The starting design is a nanobody against phosphoribosylaminoimidazole carboxylase, with all three CDR loops on the target.

Target sequence: MTKVVIIMGSKSDFEFADKIVKTLKDFGIHYELRIASAHKTPEKVLEILREYEKGNENLVYITIAGRSNALSGMVDANTRYPVIACPLYSEKFSGIDIFSSLRMPSGVAPLVILEPESAALAAAKILSLKDQKLGEKVSEYQRKMKDKLEREDEELRKG

Starting nanobody: QVQLQESGGGLVQPGGSLRLSCAASGSTFIIIRMGWYRQAPGKQRELVAAIDIIGKTNYADSVKGRFTISRDNAKNTVYLQMNSLKPEDTAVYYCTAEFARSEDLYWGQGTQVTVSS

Predicted starting complex, target first:
Amino acid sequence: MTKVVIIMGSKSDFEFADKIVKTLKDFGIHYELRIASAHKTPEKVLEILREYEKGNENLVYITIAGRSNALSGMVDANTRYPVIACPLYSEKFSGIDIFSSLRMPSGVAPLVILEPESAALAAAKILSLKDQKLGEKVSEYQRKMKDKLEREDEELRKG
Amino acid sequence: QVQLQESGGGLVQPGGSLRLSCAASGSTFIIIRMGWYRQAPGKQRELVAAIDIIGKTNYADSVKGRFTISRDNAKNTVYLQMNSLKPEDTAVYYCTAEFARSEDLYWGQGTQVTVSS
């Protein structure tokens, strides 16, 4: 089953995660939301990963943790499925906290996508390698974006 | 096995108040959004109010200032306080619950609200 699992570091990240959820719904991708913190509940993170390792699924993880982000690296190191880090921006660090998502040790390789809607699109593209109907939806999404721009150009020229 | 148990509907005079409740049971997943829709005779079902897991609310324009949605996460229960009711509010009100996975969007059976002299 084609699925995205979204792991939030805390419930306070829900509004950010919901942007991902809405875009996944537009693609018709099954999703599950989970809450676990790498720093505060590391055993729960590993329990969540074991739950999904029991299936033979087409799966991508999206992790949401900002500031000192340990979540994406921990998840990536403990699953065979792709991981996309989608870290929230923090004004406390003027954005330099992103390096905690980028500077991974050897053998740890999460992807990083900053915009939540784009993280959902990236997950859709990865999952489409094994899901032809999803691939058609990704192509349709791209066509709609091209058509919208062409219409906006036409409207500008007319007026 | 998910069940939404609605209560609190009934007949009320214009200007009156009602409080709807809806309790969700039968799932171990967290409910990320609960809400109320309504359907008047001959009309399409429309959103009335919704509240997400962090307490953010969304209201239809026709009910803003008169209706208040709230939830009790410990009881998996959502409430709709309806004040200053108008005949136009007459409808079947449906509770909804969206769980923390995509296949788990559920609807209640509906409760009738009638605003009439």

Numbering runs sequentially along each chain, not by an antibody scheme. The binder's CDR3 lies along a target strand, pairing backbone to backbone with Tyr31 and Leu33. CDR1 and CDR2 gather around the target's helical Phe14, while the binder's Arg33 and Glu98 form salt bridges to the target's Asp18 and Lys25, respectively. Every structure and outcome here comes from computation, and none has been measured in an assay. Swaps are always in the binder, and each step is compared with the working design, the best so far.

The first step pairs p.Asp52Lys with p.Ser102Ala. Asp52 rests on the target's Phe14, near the like-charged Glu15; Ser102 hydrogen-bonds to the target's His30 and Tyr31. Predicted affinity is much lower, and both swaps are dropped. No reliable pose emerges. Lysine might seem to suit Glu15, but its length or the loss of the serine hydroxyl could outweigh that.

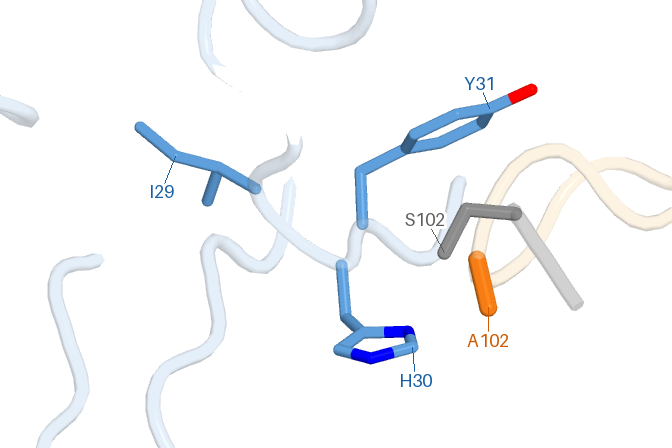
The p.Ser102Ala variant is laid onto the earlier pose beside the target's Ile29, His30 and Tyr31, with the old side chain gray, the new one orange and target residues blue. Dashes in these pictures mark polar contacts in a single prediction; the description keeps to bonds found in a majority of the models.

Next come p.Ile53Val and p.Ile54Arg in CDR2. Both isoleucines touch the target's Lys11, with Ile53 also reaching Phe14 and Ile54 reaching Glu15. The pair lowers predicted affinity and is set aside. The binder's placement is uncertain, but valine offers less nonpolar surface, and arginine could bring positive charge close to Lys11.

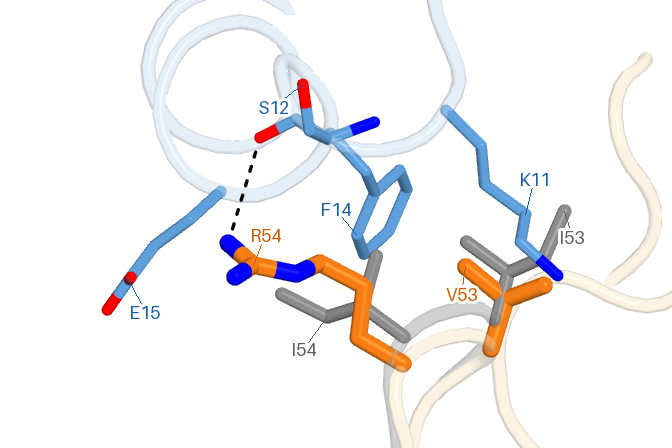
The p.Ile53Val and p.Ile54Arg swaps appear with the target's Lys11, Phe14 and Glu15.

In the third step, p.Asp52Gly removes a side chain lying against the target's Phe14, and p.Ala100Ile alters the residue whose backbone pairs with the target's Leu33. The result is far lower predicted affinity, so neither stays. Without a dependable pose, lost Phe14 contact and crowding beside the strand are both plausible causes.

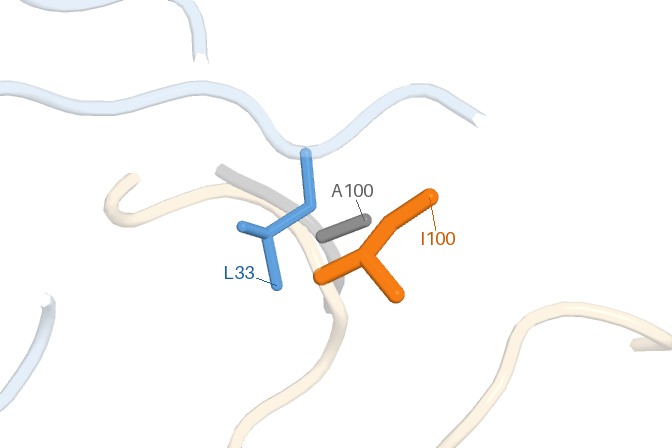
The p.Ala100Ile swap is shown beside the target's Leu33.

CDR1 then receives p.Phe29Leu and p.Ile32Gln. Phe29 has no consistent target contact, whereas Ile32 nestles against the target's Phe14 and Leu33. Predicted affinity falls sharply, leaving the working design unchanged. The complex is not modelled reliably. Polar glutamine probably suits this hydrophobic patch poorly, though Phe29 could matter for loop shape.

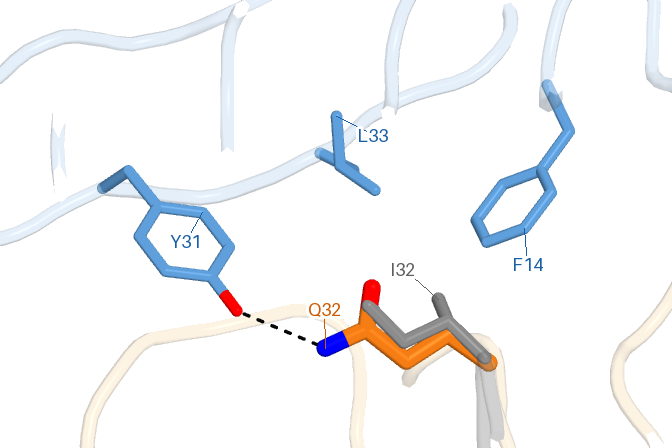
The p.Ile32Gln swap is drawn among the target's Phe14, Tyr31 and Leu33.

A lone swap, p.Arg101Trp, replaces a side chain lying along the target's Glu32. It is discarded for much lower predicted affinity. No clear pose results, but a rigid, neutral ring is likely a poor substitute for a flexible cation beside this acid.

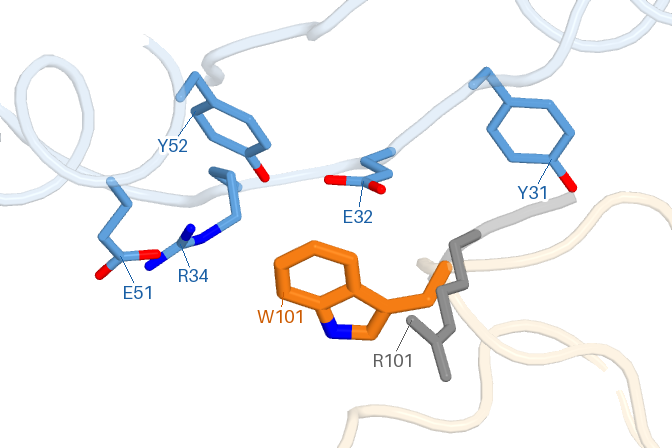
The p.Arg101Trp swap is shown with the target's Glu32, Arg34 and neighbouring residues.

Step six combines p.Asp52Thr, at the target's Phe14 and Glu15, with p.Ser102Gly, at its His30 and Tyr31. Predicted affinity is higher, and both enter the working design. Thr52 keeps the Phe14 contact without a negative charge near Glu15; Gly102 retains only the backbone bond to Tyr31. That target tyrosine gains contact with the binder's Ile32 and a hydrogen bond from the Phe99 backbone, while losing its bond to Glu98. Relieved repulsion or an easier fit along the strand may explain the gain, but the swaps cannot be credited separately.

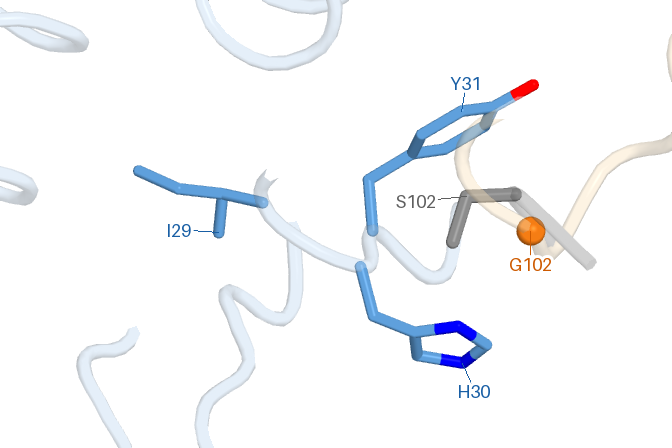
The p.Ser102Gly swap appears beside the target's Ile29, His30 and Tyr31.

The following step brings p.Ile53Phe, against the target's Lys11 and Phe14, and p.Ala100Ser, at the backbone pairing with its Leu33. Together they give higher predicted affinity and are carried forward. Both positions keep their partners, and the binder's Glu103 gains a hydrogen bond to the target's His30 backbone. An aromatic ring may cover Phe14 and the lysine's carbon chain more fully, while serine remains small; either could contribute.

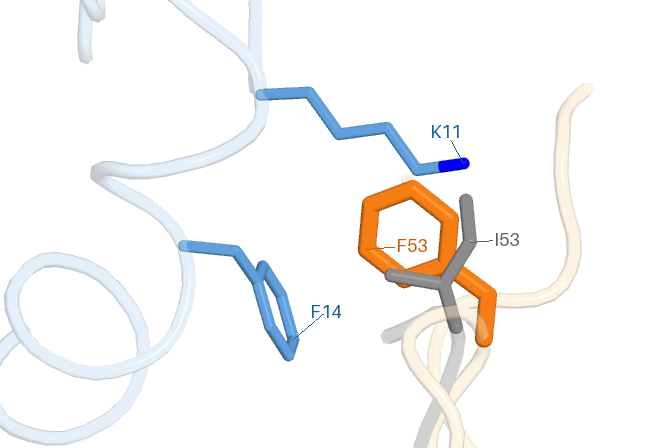
The p.Ile53Phe swap is drawn with the target's Lys11 and Phe14.

Two aromatics enter CDR3 with p.Ser100Tyr and p.Glu103Trp. Ser100 pairs with the target's Leu33, and Glu103 touches His30 and bonds to its backbone. Predicted affinity is far lower, and the pair is rejected. The model cannot place the binder with confidence. Bulk at 100 may obstruct strand pairing, and tryptophan cannot accept hydrogen bonds as glutamate does.

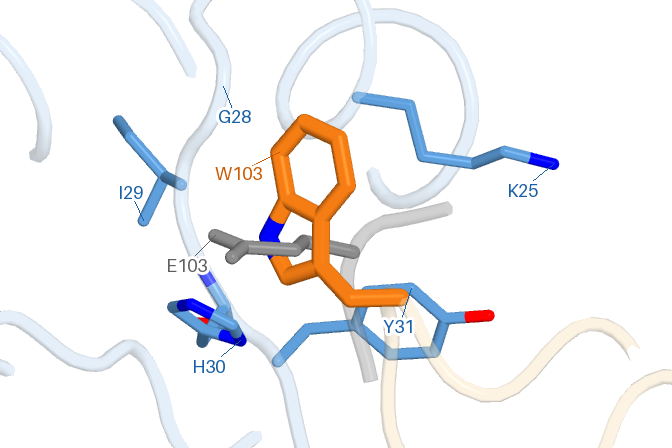
The p.Glu103Trp swap is shown near the target's Lys25, Gly28 and His30.

Step nine tries p.Phe99Leu and p.Arg101Met. The Phe99 backbone bonds to the target's Tyr31, and Arg101 by now forms a salt bridge with its Glu32. This variant has lower predicted affinity and is not kept. Leu99 preserves the backbone bond, and Met101 touches His30 and Glu32, but the salt bridge is gone. That loss is the likeliest cause, although the missing phenyl ring may matter too.

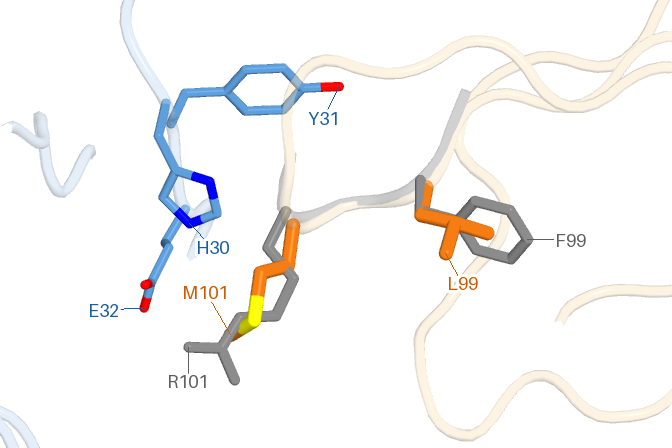
The p.Phe99Leu and p.Arg101Met swaps appear with the target's His30, Tyr31 and Glu32.

Next, p.Arg33Lys accompanies p.Ser100Trp. Arg33 bridges to the target's Asp18, near the like-charged Lys22 and Lys25, while Ser100 pairs with Leu33. A steep drop in predicted affinity rules the pair out. The pose is unresolved. Lysine keeps the charge but changes the bridge geometry, and tryptophan again puts bulk at position 100.

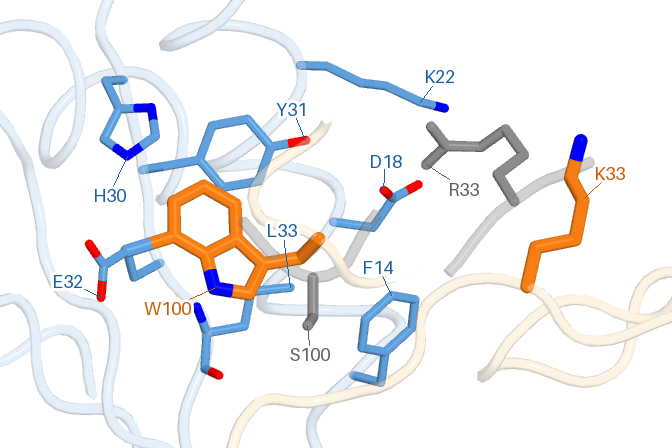
The p.Arg33Lys and p.Ser100Trp swaps are shown with target residues including Asp18, Lys22 and Leu33.

At the edge of CDR3, p.Leu105Thr changes a residue that only grazes the target's Lys25. Predicted affinity rises, and the swap joins the working design. Thr105 hydrogen-bonds to Lys25, which leucine's side chain cannot do, and this probably accounts for the gain. The binder's Glu103 also shifts, touching the target's Gly28 and trading its bond to the His30 backbone for one to that side chain.

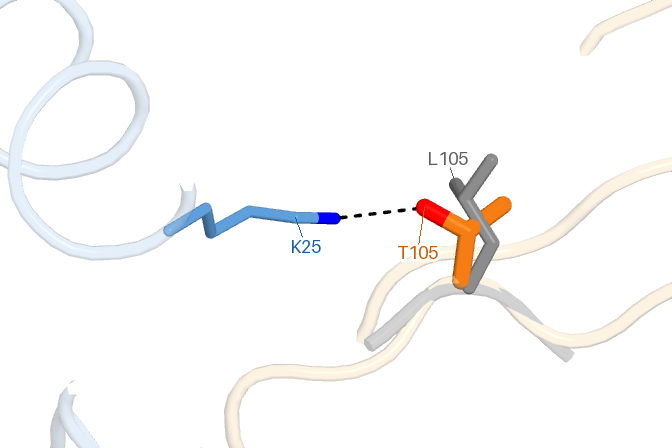
The p.Leu105Thr swap is drawn beside the target's Lys25.

Step twelve applies p.Phe53Gly and p.Gly102Leu. Phe53 covers the target's Lys11 and Phe14, and Gly102 pairs with its Tyr31. Predicted affinity is much lower, so the working design stands. With no trustworthy pose, the suspects are lost nonpolar contact at 53 and too much bulk at 102.

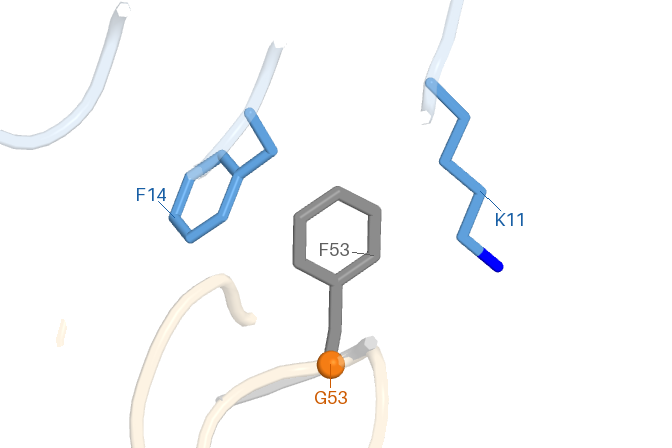
The p.Phe53Gly variant is laid onto the earlier pose, next to the target's Lys11 and Phe14.

On its own, p.Ile32Phe alters the side chain lodged among the target's Phe14, Tyr31 and Leu33. Far lower predicted affinity follows, and isoleucine stays. No convincing pose is found. Since phenylalanine is also hydrophobic, the site probably demands a particular size and shape.

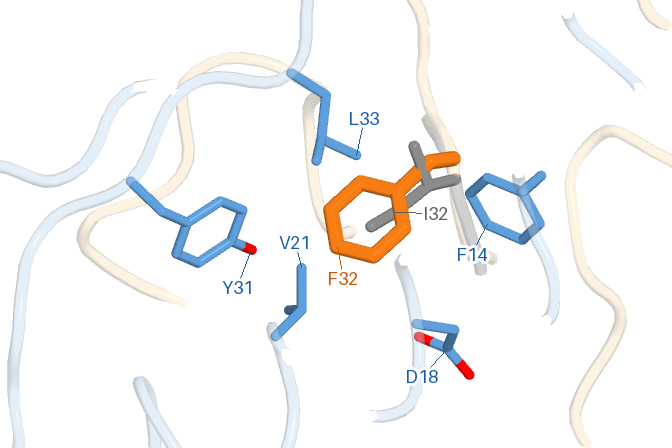
The p.Ile32Phe swap is shown with the target's Phe14, Val21, Tyr31 and Leu33.

Then p.Thr52Ile is paired with p.Arg101Asp. Thr52 touches the target's Phe14; Arg101 bridges to its Glu32, close to the like-charged Arg34. Predicted affinity drops greatly, and neither swap is retained. The binding geometry is uncertain, but aspartate would turn attraction to Glu32 into repulsion. Isoleucine's own effect remains unknown.

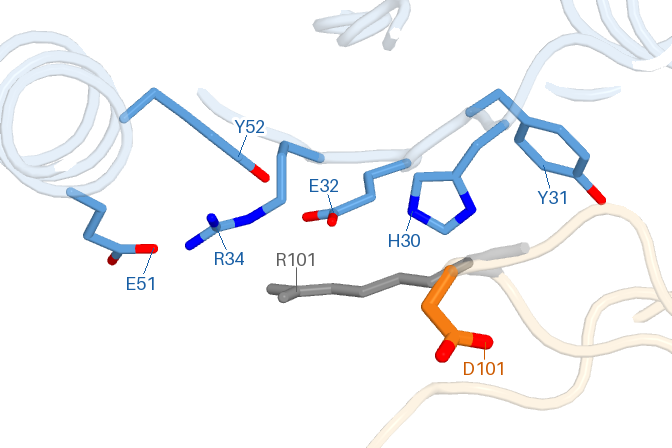
The p.Arg101Asp swap appears with the target's Glu32, Arg34 and surrounding residues.

With p.Phe53Asp, an acid replaces the ring lying on the target's Lys11 and Phe14. Predicted affinity is much lower, and phenylalanine remains. Asp53 does form a salt bridge with Lys11, but it loses the Phe14 contact, and the binder's Glu103 loses its Gly28 contact and His30 hydrogen bond. An exposed charge pair apparently cannot replace nonpolar packing here.

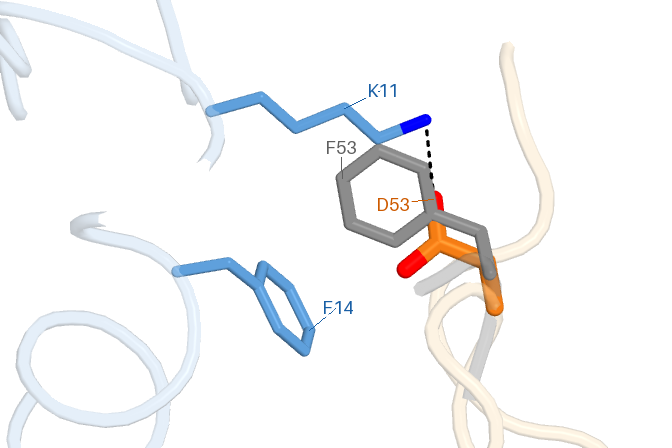
The p.Phe53Asp swap is drawn with the target's Lys11 and Phe14.

The best design is the one reached at step eleven, carrying p.Asp52Thr, p.Ile53Phe, p.Ala100Ser, p.Ser102Gly and p.Leu105Thr. Its interface is confidently modelled, and its predicted affinity is much higher than at the start.

Final nanobody: QVQLQESGGGLVQPGGSLRLSCAASGSTFIIIRMGWYRQAPGKQRELVAAITFIGKTNYADSVKGRFTISRDNAKNTVYLQMNSLKPEDTAVYYCTAEFSRGEDTYWGQGTQVTVSS

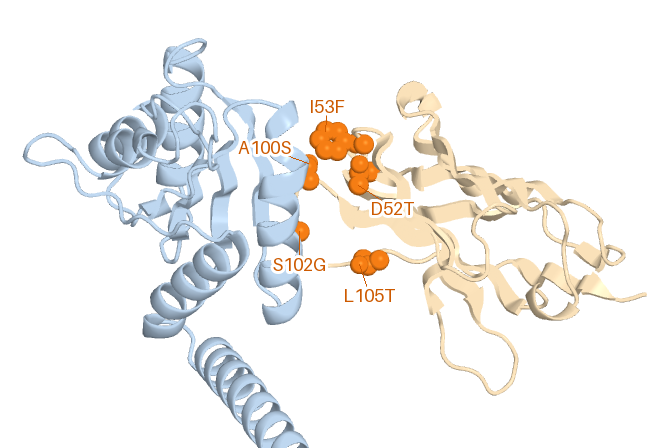
The whole final complex shows the target in pale blue and the binder in pale orange, with side chains that differ from the start as orange spheres.

The predictions favor a binder that covers the target's Phe14 while pairing with the strand from Tyr31 to Leu33. Around Phe14, that means isoleucine at binder position 32, a compact neutral residue such as threonine at 52, and sizeable hydrophobes at 53 and 54. Along the strand, they favor small residues at 100 and 102, and arginine at 101 facing the target's Glu32. At the rim, a hydroxyl at 105 suits the target's Lys25. The best design also keeps salt bridges from Arg33, Lys56 and Glu98 to the target's Asp18, Glu15 and Lys25, respectively, and a bond from Glu103 to its His30, though none of these residues is tested alone. The clearest things to avoid are phenylalanine at 32, an acid at 53 and tryptophan at 101. Paired swaps also argue, less directly, against bulk at 100 or 102, a polar residue at 32, and giving up the positive charge at 101.